# Tuning a minibinder against a CopG family regulator

The target is a CopG family transcriptional regulator from Nostocaceae.

Target sequence: MLSLPSFDNQRLIFHSARQTLRKAEMARVAVREWLNQHDCELEEWKSKKASELGISISRLEQKLLAAAQHQAITNKGDNNSNPEEDSV

Starting minibinder: SPEEVQEALEALGSAIETMRELAKQGLLDESTVESLESVYQFLVEVFKEIEENGEEDAISDEEKVQMVSALTRMASILIAIAKMSFLLN

Co-folded model of the target and the binder:
Amino acid sequence: MLSLPSFDNQRLIFHSARQTLRKAEMARVAVREWLNQHDCELEEWKSKKASELGISISRLEQKLLAAAQHQAITNKGDNNSNPEEDSV
Amino acid sequence: SPEEVQEALEALGSAIETMRELAKQGLLDESTVESLESVYQFLVEVFKEIEENGEEDAISDEEKVQMVSALTRMASILIAIAKMSFLLN
Repeated sequence: MLSLPSFDNQRLIFHSARQTLRKAEMARVAVREWLNQHDCELEEWKSKKASELGISISRLEQKLLAAAQHQAITNKGDNNSNPEEDSV
Repeated sequence: SPEEVQEALEALGSAIETMRELAKQGLLDESTVESLESVYQFLVEVFKEIEENGEEDAISDEEKVQMVSALTRMASILIAIAKMSFLLN
């Protein structure tokens, strides 16, 4: 006890640590809330689109993720063109 | 590792920029982009404070990456929807 920081310094250390832990939890909540908000909008869109296409929502989601991954290799594809001549 | 956290944050920042461009085209709601950018900025501030204060137990680097990557994954799906809707219509 006597080798510890002064009473005022100990209170500052506890207050600072508590504030950091509180902000960490607020960050977790912010991420979760943003994801949850857009899950509802995405769910509605996926349900409607899956119904239009006659496929399951899980299969539609897989198609969306695959399309996002393939964006990096797509160069705007023309017909049977080789790598672009002009804007592709 | 701190490098992995930084890489994850940069990926999210890039996704936000793409979303902003799509929002200008009317393919995404501007409020969606603005809210994600606010969360991104808040994460940057909190992660910096944790590192400066040595409070790694508050959020580990592994959890930081997971939090940021979850946002980037959702952003990527929204980007794909916007681009696919444009191309399909």

All structures here are computed, so every effect on binding is a prediction rather than a measurement.

## 1. What does p.Phe42Leu + p.Glu49Phe do?

Result: The candidate scores about level with the starting design, which remains the baseline.

On binder helix 2, Leu42 only grazes target Met26 and Ala27, where phenylalanine packed. Phe49 trades a hydrogen bond to target Thr20 and a salt bridge to Lys23 for packing against both and Gln19. The new packing may offset the lost polar bonds.

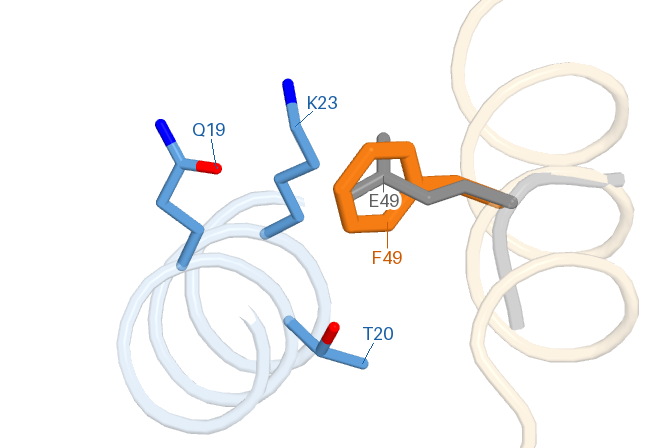
p.Glu49Phe, with the old side chain gray, the new one orange, and target Gln19, Thr20 and Lys23 blue. The close-ups each come from a single predicted structure, whose polar contacts are dashed; the text goes by what most predictions agree on, which may be fewer bonds.

## 2. How does p.Phe42Trp + p.Ile81Met fare?

Result: Predicted binding is essentially unchanged, and the baseline stays.

Binder Trp42 keeps target Ala27 and reaches Lys23 in place of Met26. On helix 3, Met81 holds target Trp45 but loses Leu64. The larger ring and more flexible chain rearrange contacts without evident gain.

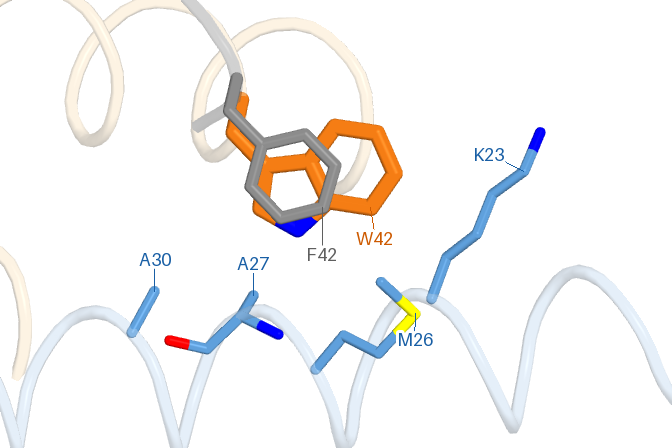
p.Phe42Trp beside target Lys23, Met26, Ala27 and Ala30.

## 3. What happens with p.Leu71Arg + p.Ile81Val?

Result: This candidate is expected to be a far weaker binder and is dropped.

It cannot be placed reliably on the target. In the baseline, Leu71 on helix 3 sits against target Val31, Trp34 and Leu35. Burying a charge in that hydrophobic patch is probably costly, though shortening binder Ile81 may contribute.

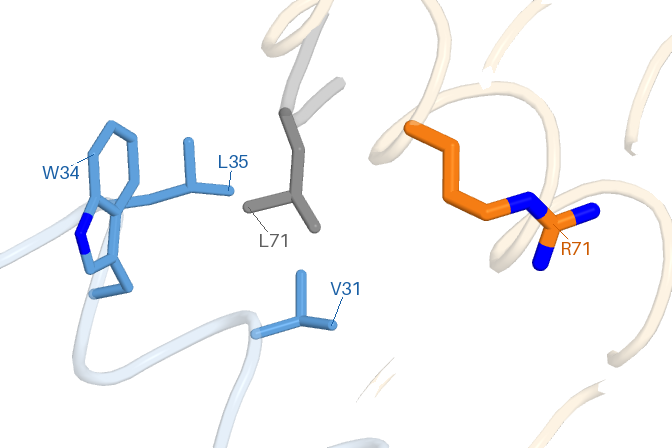
p.Leu71Arg laid onto the baseline pose, with target Val31, Trp34 and Leu35.

## 4. What comes of p.Glu55Lys + p.Ile59Met?

Result: It scores about the same as the baseline, so neither substitution is kept.

Both sit in the binder loop between helices 2 and 3. Lys55 rests on target Ala17 and Thr20 just as glutamate did, suggesting that charge matters little there. Met59 keeps target Ala24 and adds Arg28.

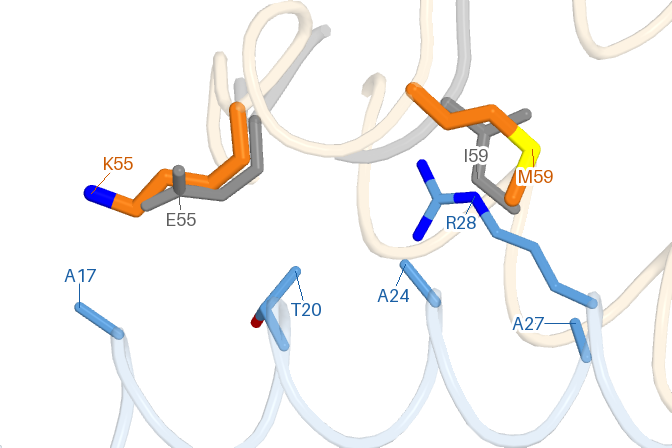
p.Glu55Lys + p.Ile59Met near target Ala17, Thr20, Ala24 and Arg28.

## 5. How does p.Leu36Tyr + p.Glu49Asp compare?

Result: The pair is predicted to impair binding severely and is discarded.

On helix 2, Tyr36 touches target His38 as well as Trp34, while binder Thr32 loses His38 and binder Ser35 loses its hydrogen bond to Trp34. The ring may be crowding its neighbors. The shorter Asp49 keeps the salt bridge to target Lys23 but gives up the bond to Thr20.

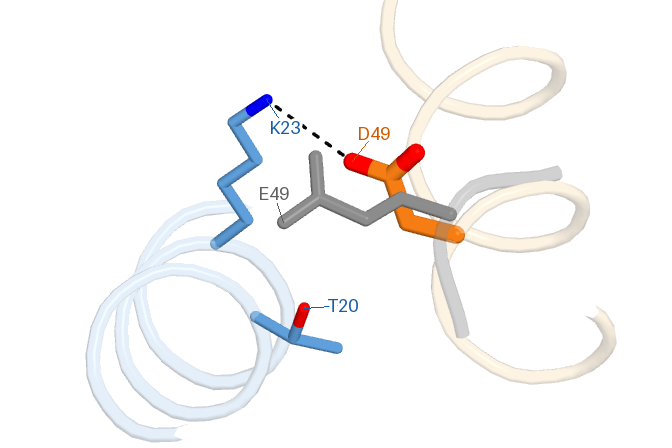
p.Glu49Asp with target Thr20 and Lys23.

## 6. What does p.Ser14Ala + p.Ser76Asn do?

Result: The candidate scores above the baseline and replaces it.

Neither serine made much contact. Now Ala14 on helix 1 meets target Asn75, while Asn76 on helix 3 lies against target Ala68 and Ala72 and hydrogen-bonds to Asn75. Binder Thr18 gains a bond to that same residue. An amide can both donate and accept hydrogen bonds, so this small network plausibly explains the pair's gain.

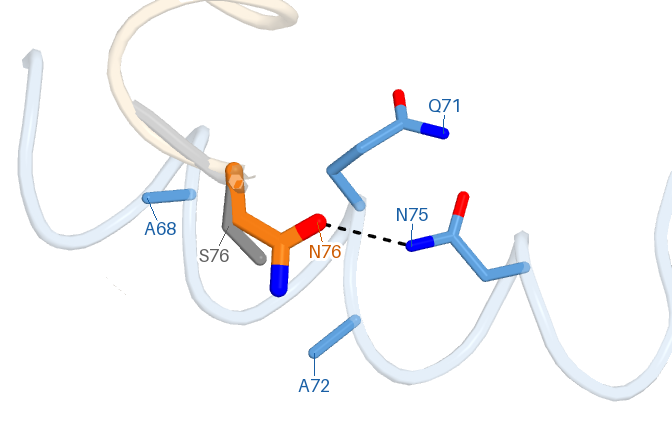
p.Ser76Asn among target Ala68, Gln71, Ala72 and Asn75.

## 7. What follows from p.Phe42Gln + p.Glu63Lys?

Result: Predicted binding is on a par with the new baseline, which stays.

Binder Gln42 retains target Ala27 but not Met26. On helix 3, Lys63 gives up glutamate's salt bridge to target Arg28 and finds no lasting partner. That bridge appears dispensable, unless Gln42 compensates for it.

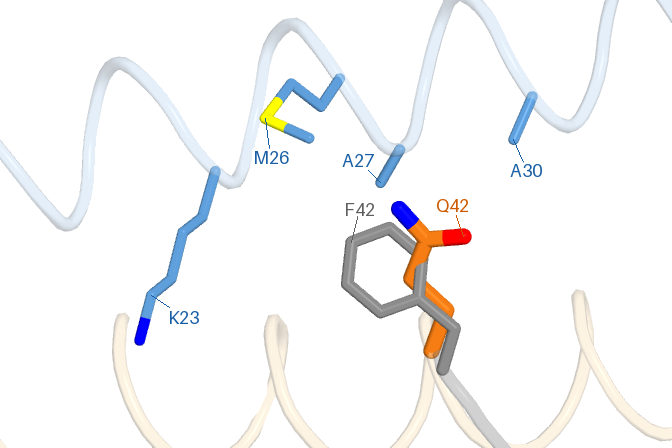
p.Phe42Gln beside target Lys23, Met26, Ala27 and Ala30.

## 8. How does p.Ala14Val + p.Val39Tyr fare?

Result: It scores far below the baseline and is set aside.

Val39 on binder helix 2 fits among target Ala30, Val31 and Trp34. Tyrosine loses Val31, perhaps because it is too large to sit as deeply. Binder Val14 also makes only glancing contact with target Asn75, so either substitution could be responsible.

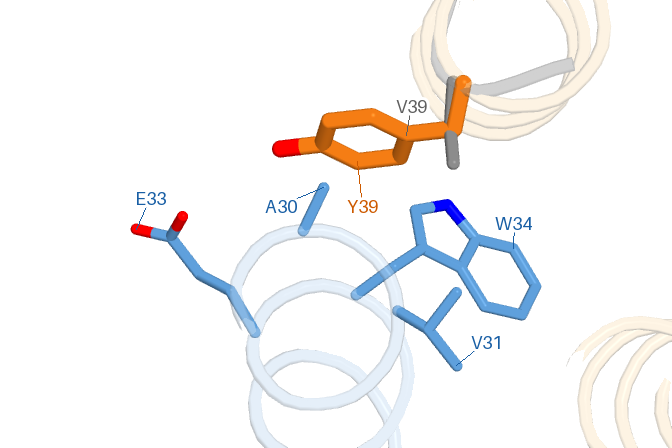
p.Val39Tyr with target Ala30, Val31, Glu33 and Trp34.

## 9. What happens with p.Met74Ile + p.Ile79Phe?

Result: A much weaker binder is expected, and the baseline holds.

Both positions are on helix 3. Met74 spans target Trp34, Leu35, His38, Asp39 and Leu42, whereas isoleucine misses His38 and Asp39, probably for lack of reach. Phe79 touches target Gln71 as before. New packing appears elsewhere, but binder Ala14 and Thr18 lose target Asn75.

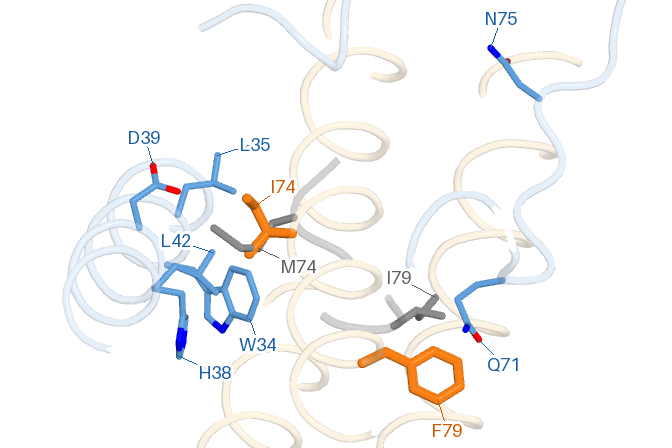
p.Met74Ile + p.Ile79Phe with target Trp34, Leu35, His38, Asp39, Leu42 and Gln71.

## 10. What comes of p.Glu63Gln + p.Leu78Ala?

Result: These substitutions are predicted to impair binding greatly and are not kept.

No dependable bound structure emerges. In the baseline, Leu78 on helix 3 leans on target Trp34. Since candidate 7 tolerates losing the salt bridge from binder Glu63, stripping hydrophobic cover from that tryptophan is the likelier cause.

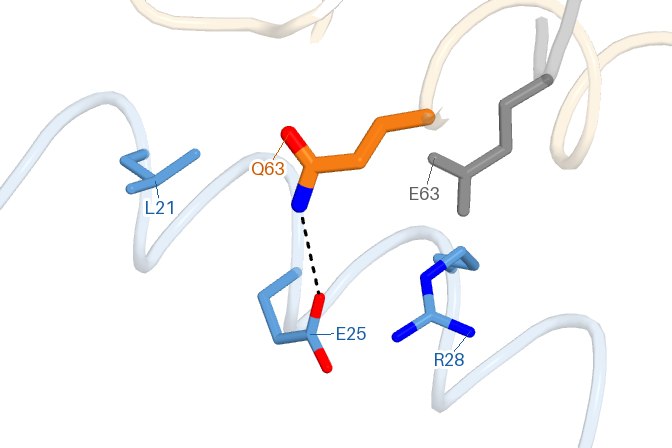
p.Glu63Gln near target Leu21, Glu25 and Arg28.

## 11. How does p.Glu63Asp + p.Ile81Trp compare?

Result: The candidate scores below the baseline and is dropped.

Binder Asp63 preserves the salt bridge to target Arg28 but not the packing. Trp81 keeps target Trp45 and loses Leu64. Methionine loses Leu64 too in candidate 2, without a net penalty, so tryptophan's bulk may matter more. Binder helix 1 also lets go of target Asn75.

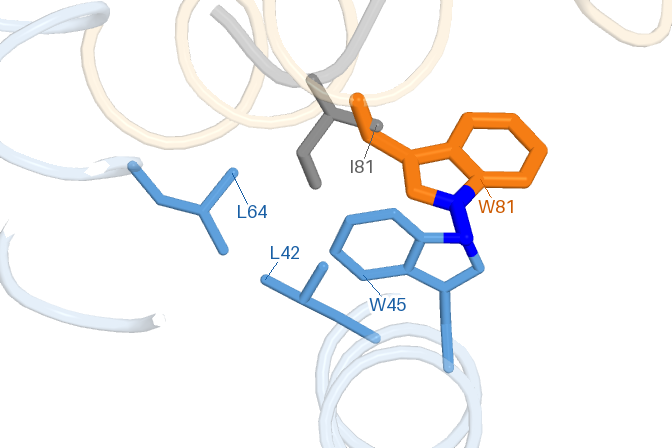
p.Ile81Trp beside target Leu42, Trp45 and Leu64.

## 12. What does p.Glu55Asn + p.Ile77Gly do?

Result: It is expected to be a weaker binder, so the baseline stands.

Ile77 on binder helix 3 bridges target Leu42 and Leu64. Glycine has no side chain to do so and tends to destabilize helices, making it a plausible cause. In the loop, Asn55 also loses most of glutamate's packing against target Ala17 and Thr20.

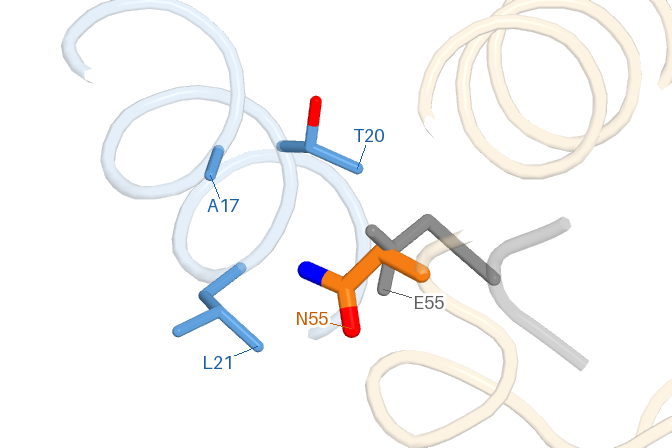
p.Glu55Asn near target Ala17, Thr20 and Leu21.

## 13. What follows from p.Leu36Phe + p.Glu63Asn?

Result: The pair scores far below the baseline and is discarded.

Its placement is too uncertain to read contacts from. Binder Leu36 normally sits against target Trp34, and as in candidate 5, an aromatic replacement accompanies a large setback. Crowding is a reasonable guess, though Asn63 also removes the charge that paired with target Arg28.

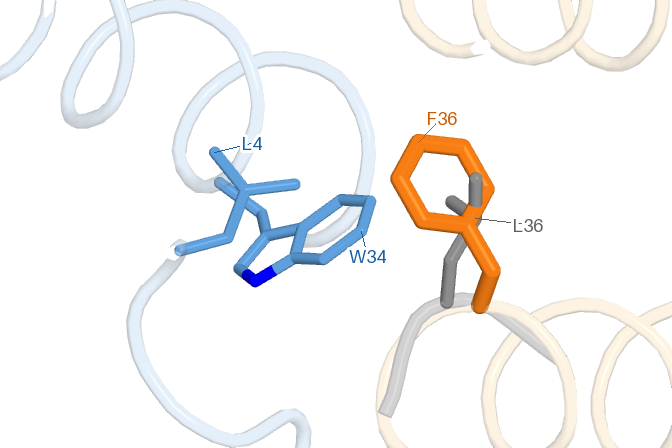
p.Leu36Phe with target Leu4 and Trp34.

## 14. How does p.Ala14Lys + p.Met67Phe fare?

Result: This combination is predicted to impair binding and is left behind.

On helix 3, Met67 lies across target Ala27, Arg28 and Val31, and the stiffer phenylalanine loses Ala27. Binder Lys14 only brushes target Asn75, and the hydrogen bond from binder Thr18 disappears. Both new side chains may fit less snugly.

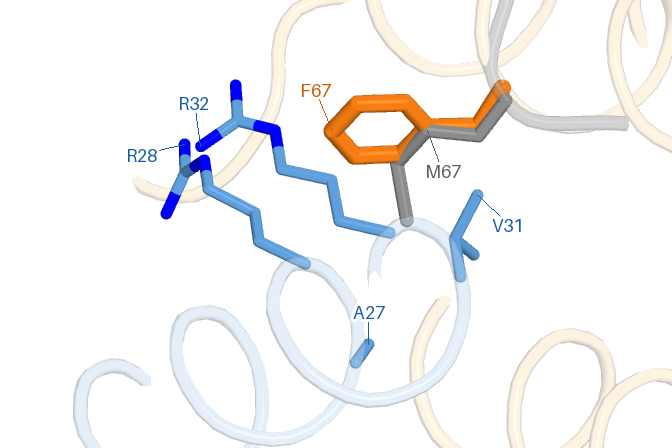
p.Met67Phe among target Ala27, Arg28, Val31 and Arg32.

## 15. What happens with p.Phe42Gln + p.Ser85Asp?

Result: The candidate is expected to be a stronger binder and becomes the baseline.

Near the end of helix 3, Ser85 hardly reached target Trp45. Aspartate packs against it, hydrogen-bonds to it and forms a salt bridge with target Lys49. Binder Gln42 only skims target Met26, Ala27 and Ala30. These contacts and the neutral outcome of candidate 7 point to Asp85, although it is never tested alone.

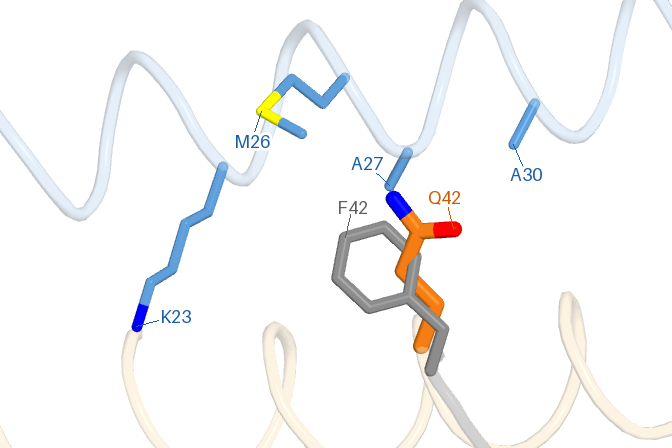
p.Phe42Gln with target Lys23, Met26, Ala27 and Ala30.

## 16. What comes of p.Thr32Trp + p.Lys83Ser?

Result: It scores far below the updated baseline, which is retained.

Trp32 on helix 2 keeps target His38 and adds packing and a hydrogen bond with Glu41. On helix 3, however, Ser83 loses lysine's bond to target Gln71. Binder helix 1 also loses target Asn75, and binder Met74 loses target Asp39. These losses may outweigh the local gain.

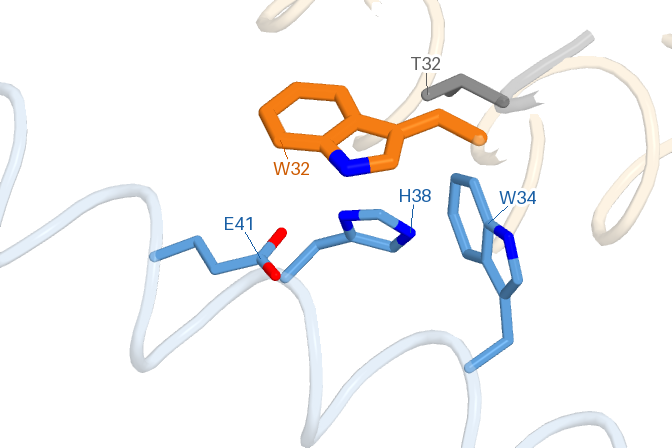
p.Thr32Trp beside target Trp34, His38 and Glu41.

## 17. How does p.Asn76Met + p.Lys83Asn compare?

Result: The pair is predicted to impair binding sharply and is dropped.

Binder Asn83 still hydrogen-bonds to target Gln71. Met76 keeps target Ala68, but shifts from Ala72 to Gln69 and loses the bond to Asn75. Binder Ala14 and Thr18 lose that residue too, suggesting that a hydrophobic chain cannot support this polar network.

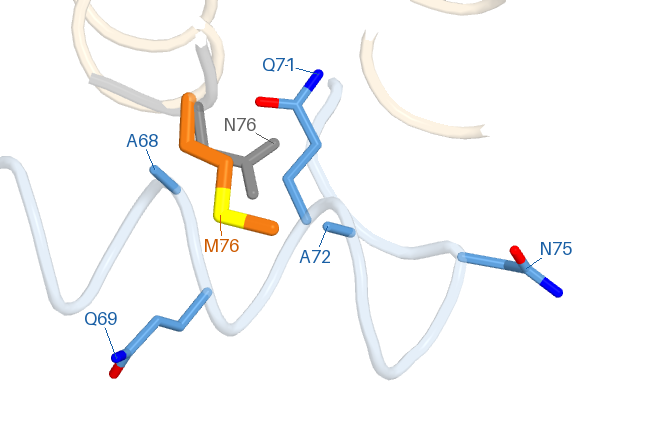
p.Asn76Met among target Ala68, Gln69, Ala72 and Asn75.

## 18. What does p.Ile50Tyr + p.Ala80Phe do?

Result: A far weaker binder is expected, and neither substitution is kept.

Tyr50 on helix 2 settles against target Thr20, which isoleucine scarcely met. Phe80 on helix 3 keeps target Ala67 and adds Leu64. Yet binder Glu55 loses target Ala17 and Thr20, and binder Thr18 loses target Asn75. The large rings may be propping the surfaces apart.

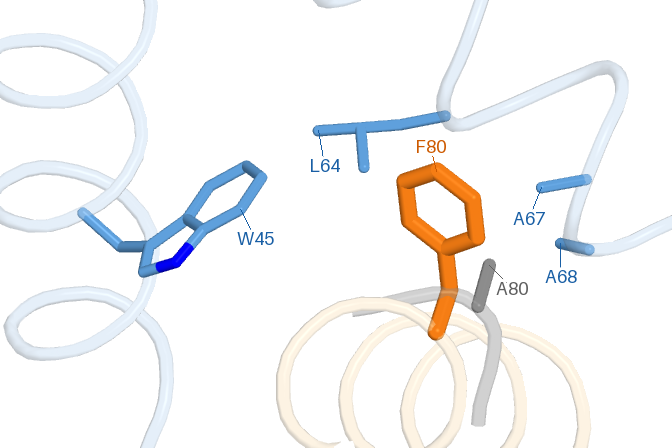
p.Ala80Phe near target Trp45, Leu64, Ala67 and Ala68.

## The final design

The best design is candidate 15, which carries p.Ser14Ala + p.Phe42Gln + p.Ser76Asn + p.Ser85Asp. It is expected to be a far stronger binder than the starting design, and its interface is modeled with confidence.

Final sequence: SPEEVQEALEALGAAIETMRELAKQGLLDESTVESLESVYQQLVEVFKEIEENGEEDAISDEEKVQMVSALTRMANILIAIAKMDFLLN

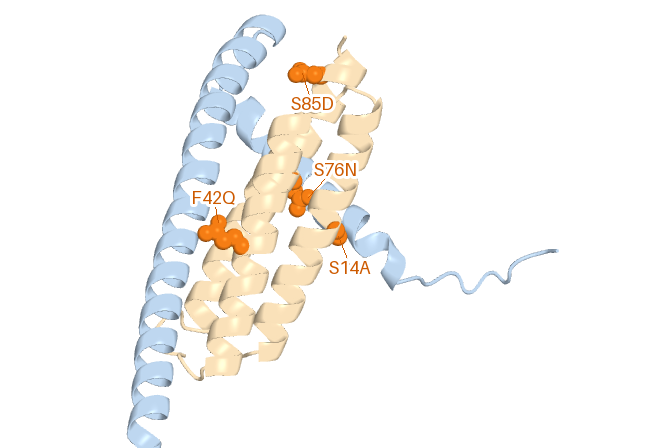
The final complex, with the target pale blue, the binder pale orange and the side chains that differ from the start as orange spheres.

## What this target wants from a binder

The predictions favor a closely fitted hydrophobic core. Binder Leu36, Val39, Met67, Leu71, Met74 and Leu78 cover the target helix around Val31, Trp34 and Leu35, while binder Ile77, Ile81 and Met84 extend the packing to target Leu42, Trp45 and Leu64.

Beside that core, they favor matched polar partners. Binder Asn76 and Thr18 hydrogen-bond to target Asn75, with a small Ala14 alongside. Binder Lys83 bonds to target Gln71, and an acidic Asp85 meets target Trp45 and Lys49. Binder positions 42, 49, 55, 59 and 63 look more permissive, each accepting a different side chain in at least one candidate.

Because substitutions come in pairs, lessons about single positions are inferences. Still, the predictions argue against a charge at binder position 71, against shortening 74, 77 or 78, and against a hydrophobic residue at 76. They also disfavor aromatic rings at 32, 36, 39, 50, 67, 80 and 81, where any contact gained tends to come with others lost.